# Side-chain swaps in a minibinder for a Campylobacter concisus protein

The target is a sel1 repeat family protein from Campylobacter concisus.

Target sequence: MALANFIQEELGDEVQSFAINNTLCNKKYAPGCYNVGWMIERTGGDIGEMMEYYERSCKLGYVGGCARAAWLYEGNFNENRYEQVKKDAKKAKQMRKKACELGDKQSC

Starting binder: DEIEDLKRTVKFLFYLSLYYFKKYIESKKNGDKKNEKYYKKKFKKAVKILFKVLILLFKAIKKSQ

Folding the sequences together gives this model.
Amino acid sequence: MALANFIQEELGDEVQSFAINNTLCNKKYAPGCYNVGWMIERTGGDIGEMMEYYERSCKLGYVGGCARAAWLYEGNFNENRYEQVKKDAKKAKQMRKKACELGDKQSC
Amino acid sequence: DEIEDLKRTVKFLFYLSLYYFKKYIESKKNGDKKNEKYYKKKFKKAVKILFKVLILLFKAIKKSQ
């Protein structure tokens, strides 16, 4: 939701955004899961939790979560902060397959 | 699960506090007075909220016993 993103960037109440999106994720709202993963990533949080949320977002049908998780599992990053993500070609392939099914032709 | 959600929120607040503290130190070193003031305020708020959520978590754990 655009207002939640505005609050996060302008007012800095990231805790409320985190709680709202985590609740939405628990209710199977795929973009909520993606937003939690993104907030963890942006703040340098727990990499395992970040991946968990992106993968859940993908499983629930959000192509953005699929693409992000796949990119990370493919090891295509140049940044040291992602070195803790263990490369996993099999998981990356699964995420790309799901993204393709969801309409992302570039993942096919 | 309320306890699991509270645990995840505490963990997020911990890292958010560290993120704001890092940004505050960077701003101070760079002479960026505007962002120094901004991130100091954000850090203090994040820590305050972290302790409030910690209390909620301990109460939830105690209630579940």

All structures and binding changes here come from computation, not from experiments.

## Round 1

What does L13A, in the binder's first helix, do?

Prediction: It is expected to enhance affinity greatly, and this design becomes the incumbent. Binder L13 packs against target V15, which alanine only grazes, while binder F12 gains contact with target V15 and T43. The smaller side chain probably lets the neighboring ring settle closer.

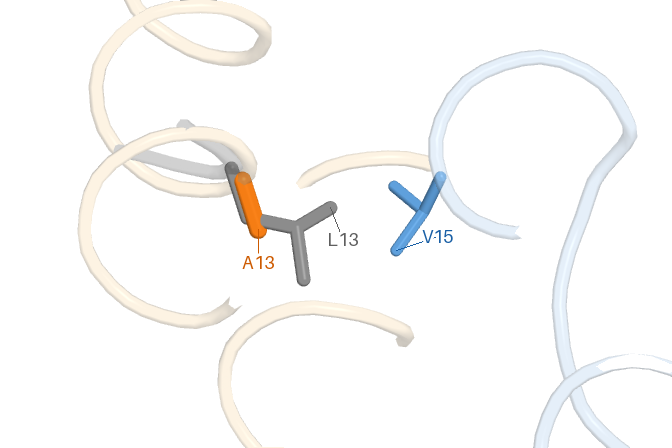
L13A near target V15, with the old binder laid onto the new pose (old side chain gray, new orange, target residues blue). The close-ups each come from a single predicted structure, whose polar contacts are dashed; the text follows the consensus of the predictions, so the two can differ.

## Round 2

How does Y19T/I49M, one swap in each helix, compare with the incumbent?

Prediction: Affinity is expected to stay about level, so neither swap is kept. Binder T19 replaces packing against target T43 with a hydrogen bond to its backbone. Binder M49 retains target V15 and trades L11 for D13.

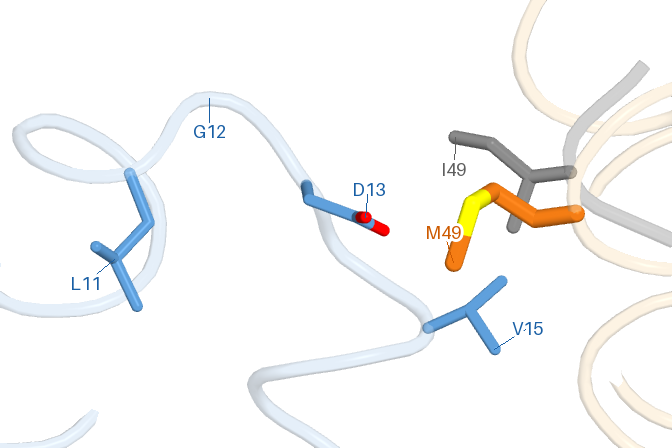
I49M with target L11, G12, D13 and V15.

## Round 3

What follows from F12M, which puts a flexible chain in place of a first-helix ring?

Prediction: This swap is expected to reduce affinity sharply and is dropped. Binder F12 touches target E14, V15, F18, M39 and T43. Methionine keeps F18 and M39 and reaches I40, but loses the rest. Salt bridges from binder R8 to target E52 and binder K11 to target D46 also disappear. A broad, flat ring seems to fill this site better.

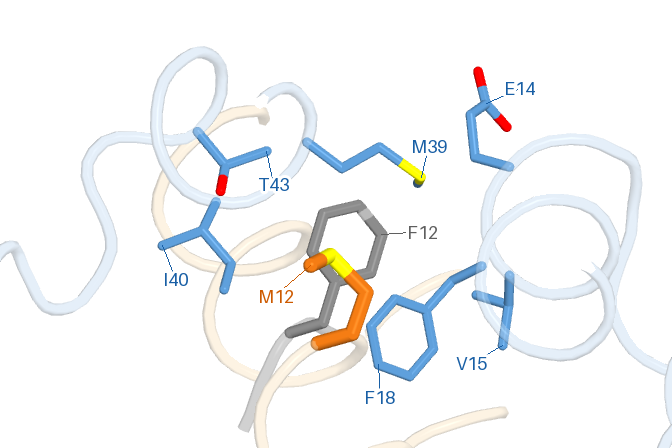
F12M among target E14, V15, F18, M39, I40 and T43.

## Round 4

How does F12I fare at the same position?

Prediction: A large reduction in affinity is expected, and binder F12 stays. The variant has no reliable pose from which to read contacts. Isoleucine is hydrophobic but short and branched, and probably cannot span the patch from target V15 to M39.

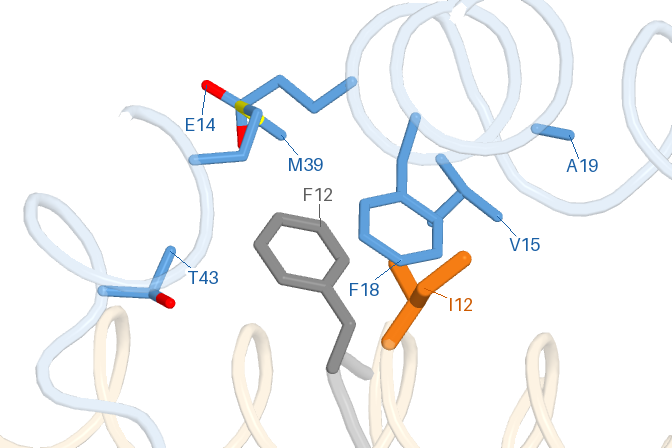
F12I with target E14, V15, F18, A19, M39 and T43.

## Round 5

What is the effect of Y19S/K52R, in the first and second helices?

Prediction: Little change in affinity is expected, and the incumbent stands. Binder S19 still touches target T43, despite being much smaller than tyrosine. Binder K52 forms a salt bridge with target E10, whereas R52 finds no lasting partner, suggesting that this bridge is dispensable.

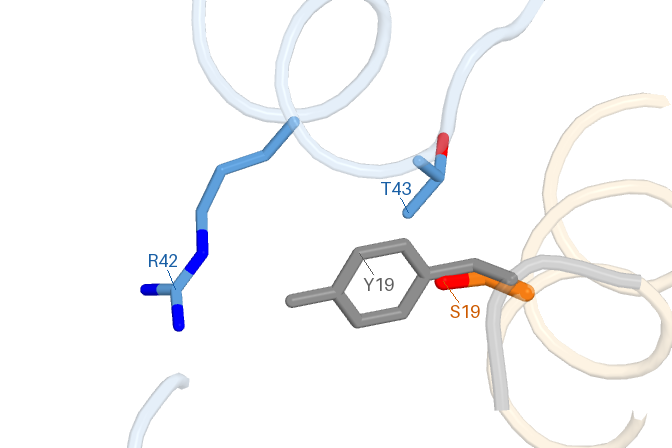
Y19S beside target R42 and T43.

## Round 6

What happens with Y19N alone?

Prediction: The swap is expected to leave affinity essentially unchanged and is not adopted. Binder N19 rests against target T43 as tyrosine does. With no second swap to mask its effect, this indicates that the position does not need a ring.

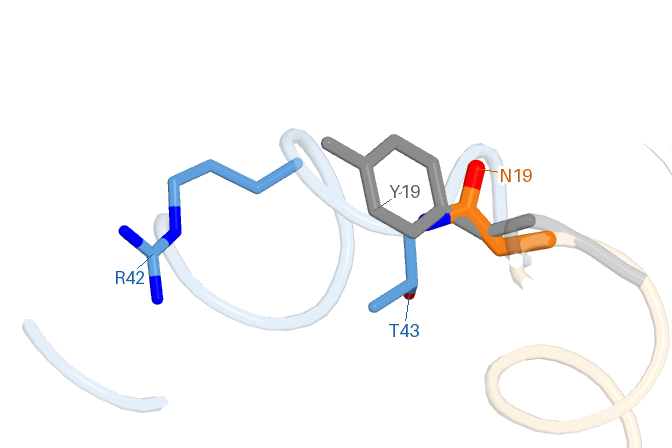
Y19N beside target R42 and T43.

## Round 7

What comes of Y15L/V53M, again one swap per helix?

Prediction: The pair is expected to reduce affinity and is discarded. Binder L15 still meets target G45, and binder M53 still meets target L11. Farther off, binder R8 loses its salt bridge to target E52, and binder K11 its bridge to target D46. This round cannot assign the cost to either swap.

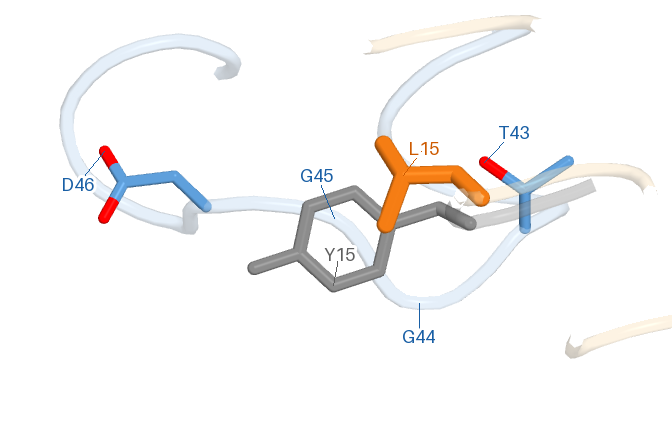
Y15L along target T43, G44, G45 and D46.

## Round 8

What does L6V do near the start of the first helix?

Prediction: Affinity is expected to be much the same, so the incumbent remains. Binder L6 touches target L3, while the shorter valine makes no persistent contact. That hydrophobic pairing apparently contributes little.

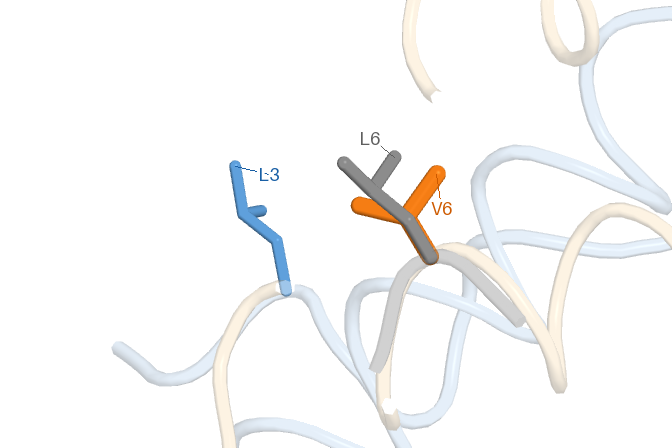
L6V near target L3.

## Round 9

How does K11R, exchanging one positive side chain for another in the first helix, turn out?

Prediction: No appreciable shift in affinity is expected, and lysine stays. Binder K11 forms salt bridges with target D46 and E49, but arginine keeps only the latter. Binder R8 also loses target E52. Meanwhile binder Y15 gains packing and a backbone hydrogen bond with target D46, which may compensate.

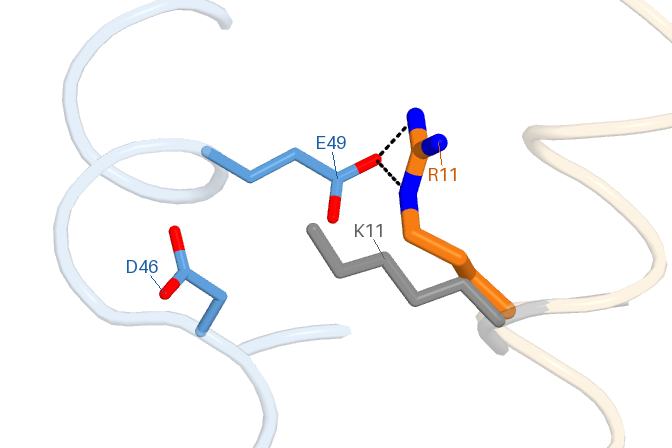
K11R with target D46 and E49.

## Round 10

What about L6I, which changes the side chain's branching but not its size?

Prediction: This swap is expected to be about neutral for affinity and is set aside. Like valine, isoleucine at binder position 6 loses touch with target L3, further evidence that the contact is optional.

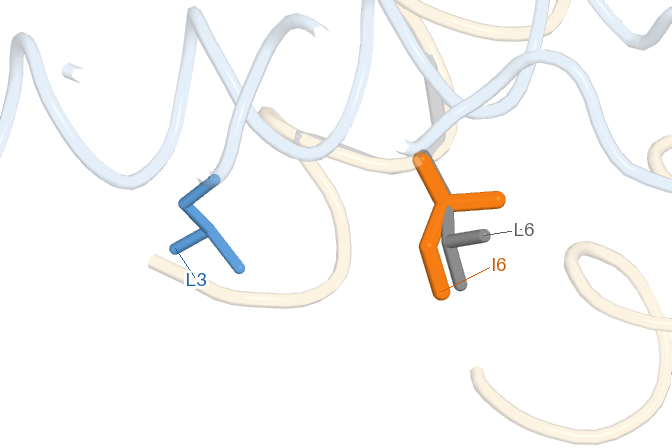
L6I near target L3.

## Round 11

What does Y15R do by adding a positive charge to the first helix?

Prediction: It is expected to reduce affinity, so the incumbent holds. Binder Y15 lies against target G45, whereas arginine instead hydrogen-bonds to the backbone of target G44. Binder R8 gains a salt bridge to target E49 but leaves target F18, and binder K11 loses its bridge to target D46. Glycine leaves its backbone exposed, and a flat ring may cover it better than a flexible, charged chain.

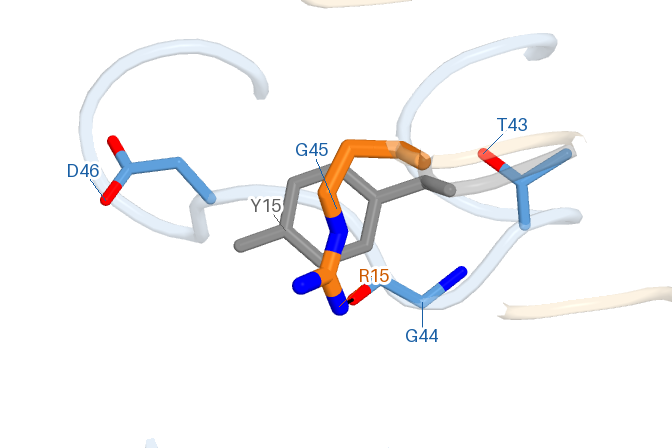
Y15R along target T43, G44, G45 and D46.

## Round 12

How does K42R, in the second helix, compare?

Prediction: Expected affinity hardly moves, and the swap is not retained. Either residue at binder position 42 forms a salt bridge with target E14, so both seem to supply a suitable charge. A new contact between binder K45 and target L11 brings no evident benefit.

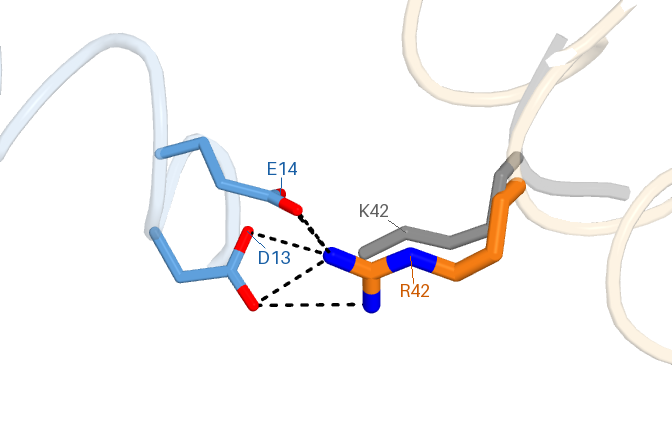
K42R with target D13 and E14.

## Round 13

What results from D5V/Y15F, both in the first helix?

Prediction: Together they are expected to enhance affinity, and both join L13A in the new incumbent. Binder D5 hydrogen-bonds to target N22 and N26, while valine instead packs against target F6 and N22. Binder F15 sheds tyrosine's hydroxyl but keeps the ring on target G45. Binder L6 now reaches target F6, binder L56 meets target E9, and binder R8 forms a salt bridge with target E49. Added nonpolar packing may explain the gain, though neither swap is tested alone.

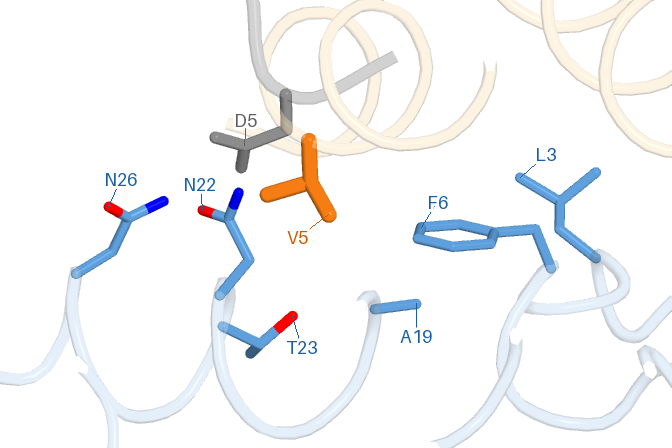
D5V among target L3, F6, A19, N22, T23 and N26.

## Round 14

What does L16W/K52M, one swap in each helix, do to the new incumbent?

Prediction: The combination is expected to reduce affinity severely and is rejected. In the incumbent, binder L16 packs against target E14, while binder K52 touches target L11 and hydrogen-bonds to the backbone of target E10. The variant cannot be placed with confidence. Tryptophan may crowd the interface, and methionine lacks lysine's hydrogen-bonding tip, but their effects cannot be separated.

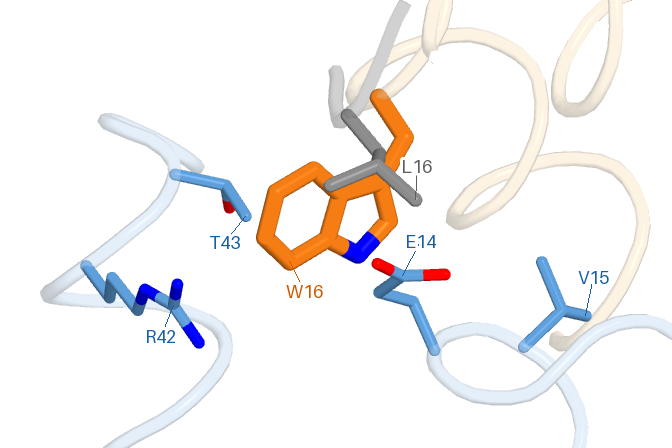
L16W with target E14, V15, R42 and T43.

## Round 15

How does F12L fare in the first helix?

Prediction: A steep fall in affinity is expected, so the incumbent is unchanged. With leucine at binder position 12, no dependable pose emerges. Alongside methionine and isoleucine, this suggests that hydrophobicity is not enough, and that the patch around target F18 and M39 calls for phenylalanine's size and flatness.

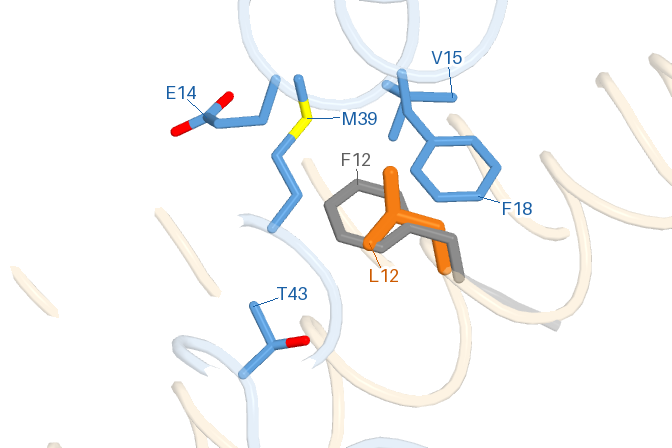
F12L laid onto the earlier design's pose, with target E14, V15, F18, M39 and T43.

## Round 16

What is the effect of I49E/K63F, both in the second helix?

Prediction: Affinity is expected to remain similar, and neither swap goes forward. Binder E49 keeps isoleucine's contacts with target L11 and V15 and adds a hydrogen bond to the backbone of target G12. Binder position 63 has no consistent partner before or after. Binder V5 and L6 lose target F6, and binder L56 loses target E9, while binder A13 and Y20 gain packing with target V15 and E14, respectively. These shifts may offset one another.

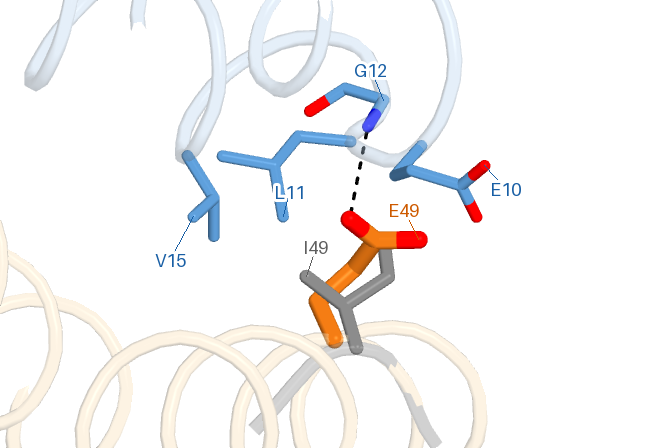
I49E with target E10, L11, G12 and V15.

## Round 17

What happens with F15L on its own?

Prediction: This swap is expected to reduce affinity, and binder F15 stays. Leucine still touches target G45, but binder K11 loses target D46 and binder R8 loses its salt bridge to target E52, echoing round 7. Those bridges also vanish in round 9 with no evident cost, so they cannot be the whole explanation. The ring itself probably suits this glycine loop.

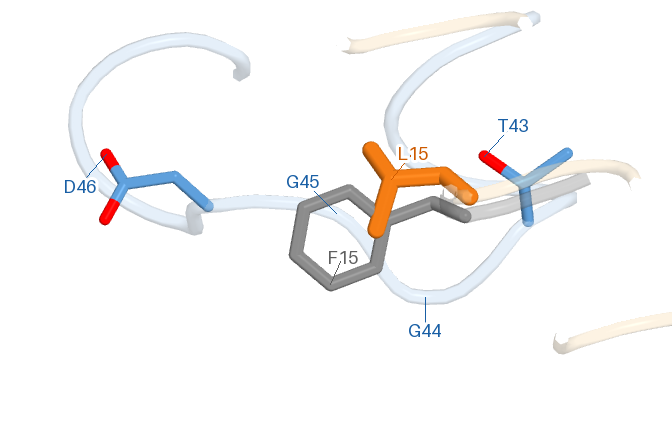
F15L along target T43, G44, G45 and D46.

## Round 18

How does Y19F/I49T, which moves a hydroxyl from the first helix to the second, compare?

Prediction: The pair is expected to make little difference to affinity and is not kept. Binder F19 still lies against target T43, and binder T49 against target L11 and V15. Both positions again appear tolerant of changes in polarity.

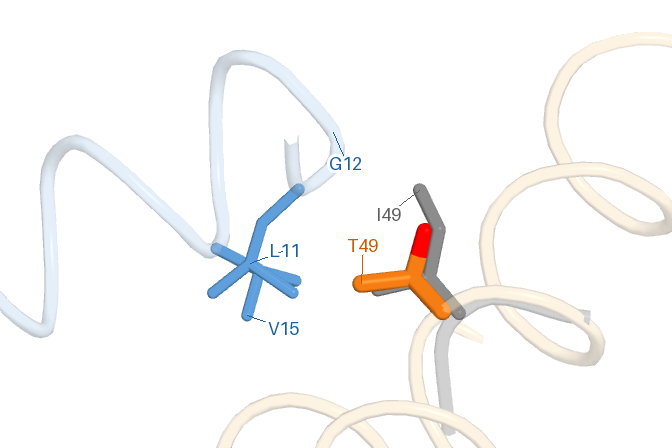
I49T with target L11, G12 and V15.

## Round 19

What does L56I do in the second helix?

Prediction: Roughly equal affinity is expected, leaving the incumbent in place. Binder position 56 moves from target E9 to target A2 and F6, and binder E2 gains backbone hydrogen bonds to target A2 and L3. However, binder V5 and L6 lose target F6, and binder R8 loses its bridge to target E49. The contacts appear to rearrange without a net gain.

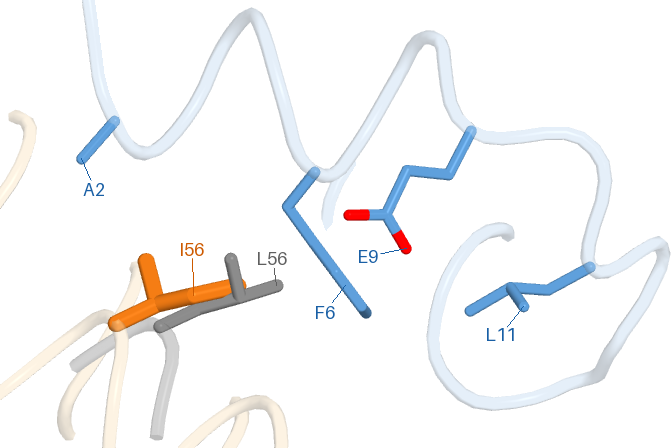
L56I with target A2, F6, E9 and L11.

## The final design

The best design, from round 13, carries D5V/L13A/Y15F. It has a confidently modelled interface and is expected to bind much more strongly than the starting design.

Final binder: DEIEVLKRTVKFAFFLSLYYFKKYIESKKNGDKKNEKYYKKKFKKAVKILFKVLILLFKAIKKSQ

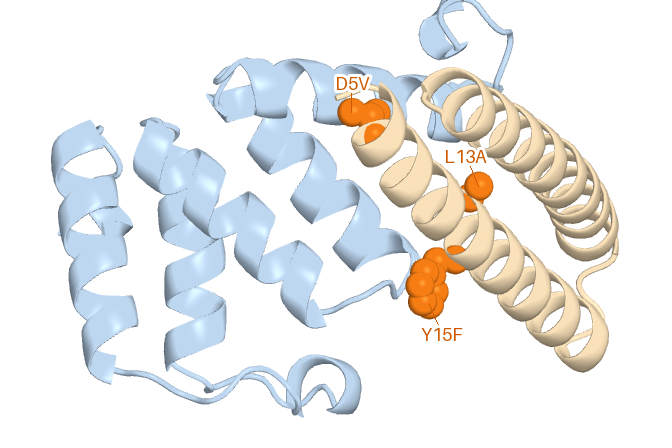
The whole final complex, with the target pale blue, the binder pale orange and side chains that differ from the start as orange spheres.

## What this target wants

Above all, the predictions favor phenylalanine at binder position 12, against target E14, V15, F18, M39 and T43, with a small alanine next door at 13. They also favor an aromatic ring at binder position 15, over target G45. Valine at binder position 5, against target F6 and N22, is supported only in combination with Y15F.

Around this core, positive binder residues face target acids: R8 pairs with E49 and E52, K11 with D46 and E49, and K42 with E14. Arginine serves about as well as lysine at 11 and 42. Binder positions 6, 19, 49 and 56 touch the target but accept the replacements tried.

The predictions argue against methionine, isoleucine or leucine at binder position 12, leucine at 13, leucine or arginine at 15, and the combination L16W/K52M.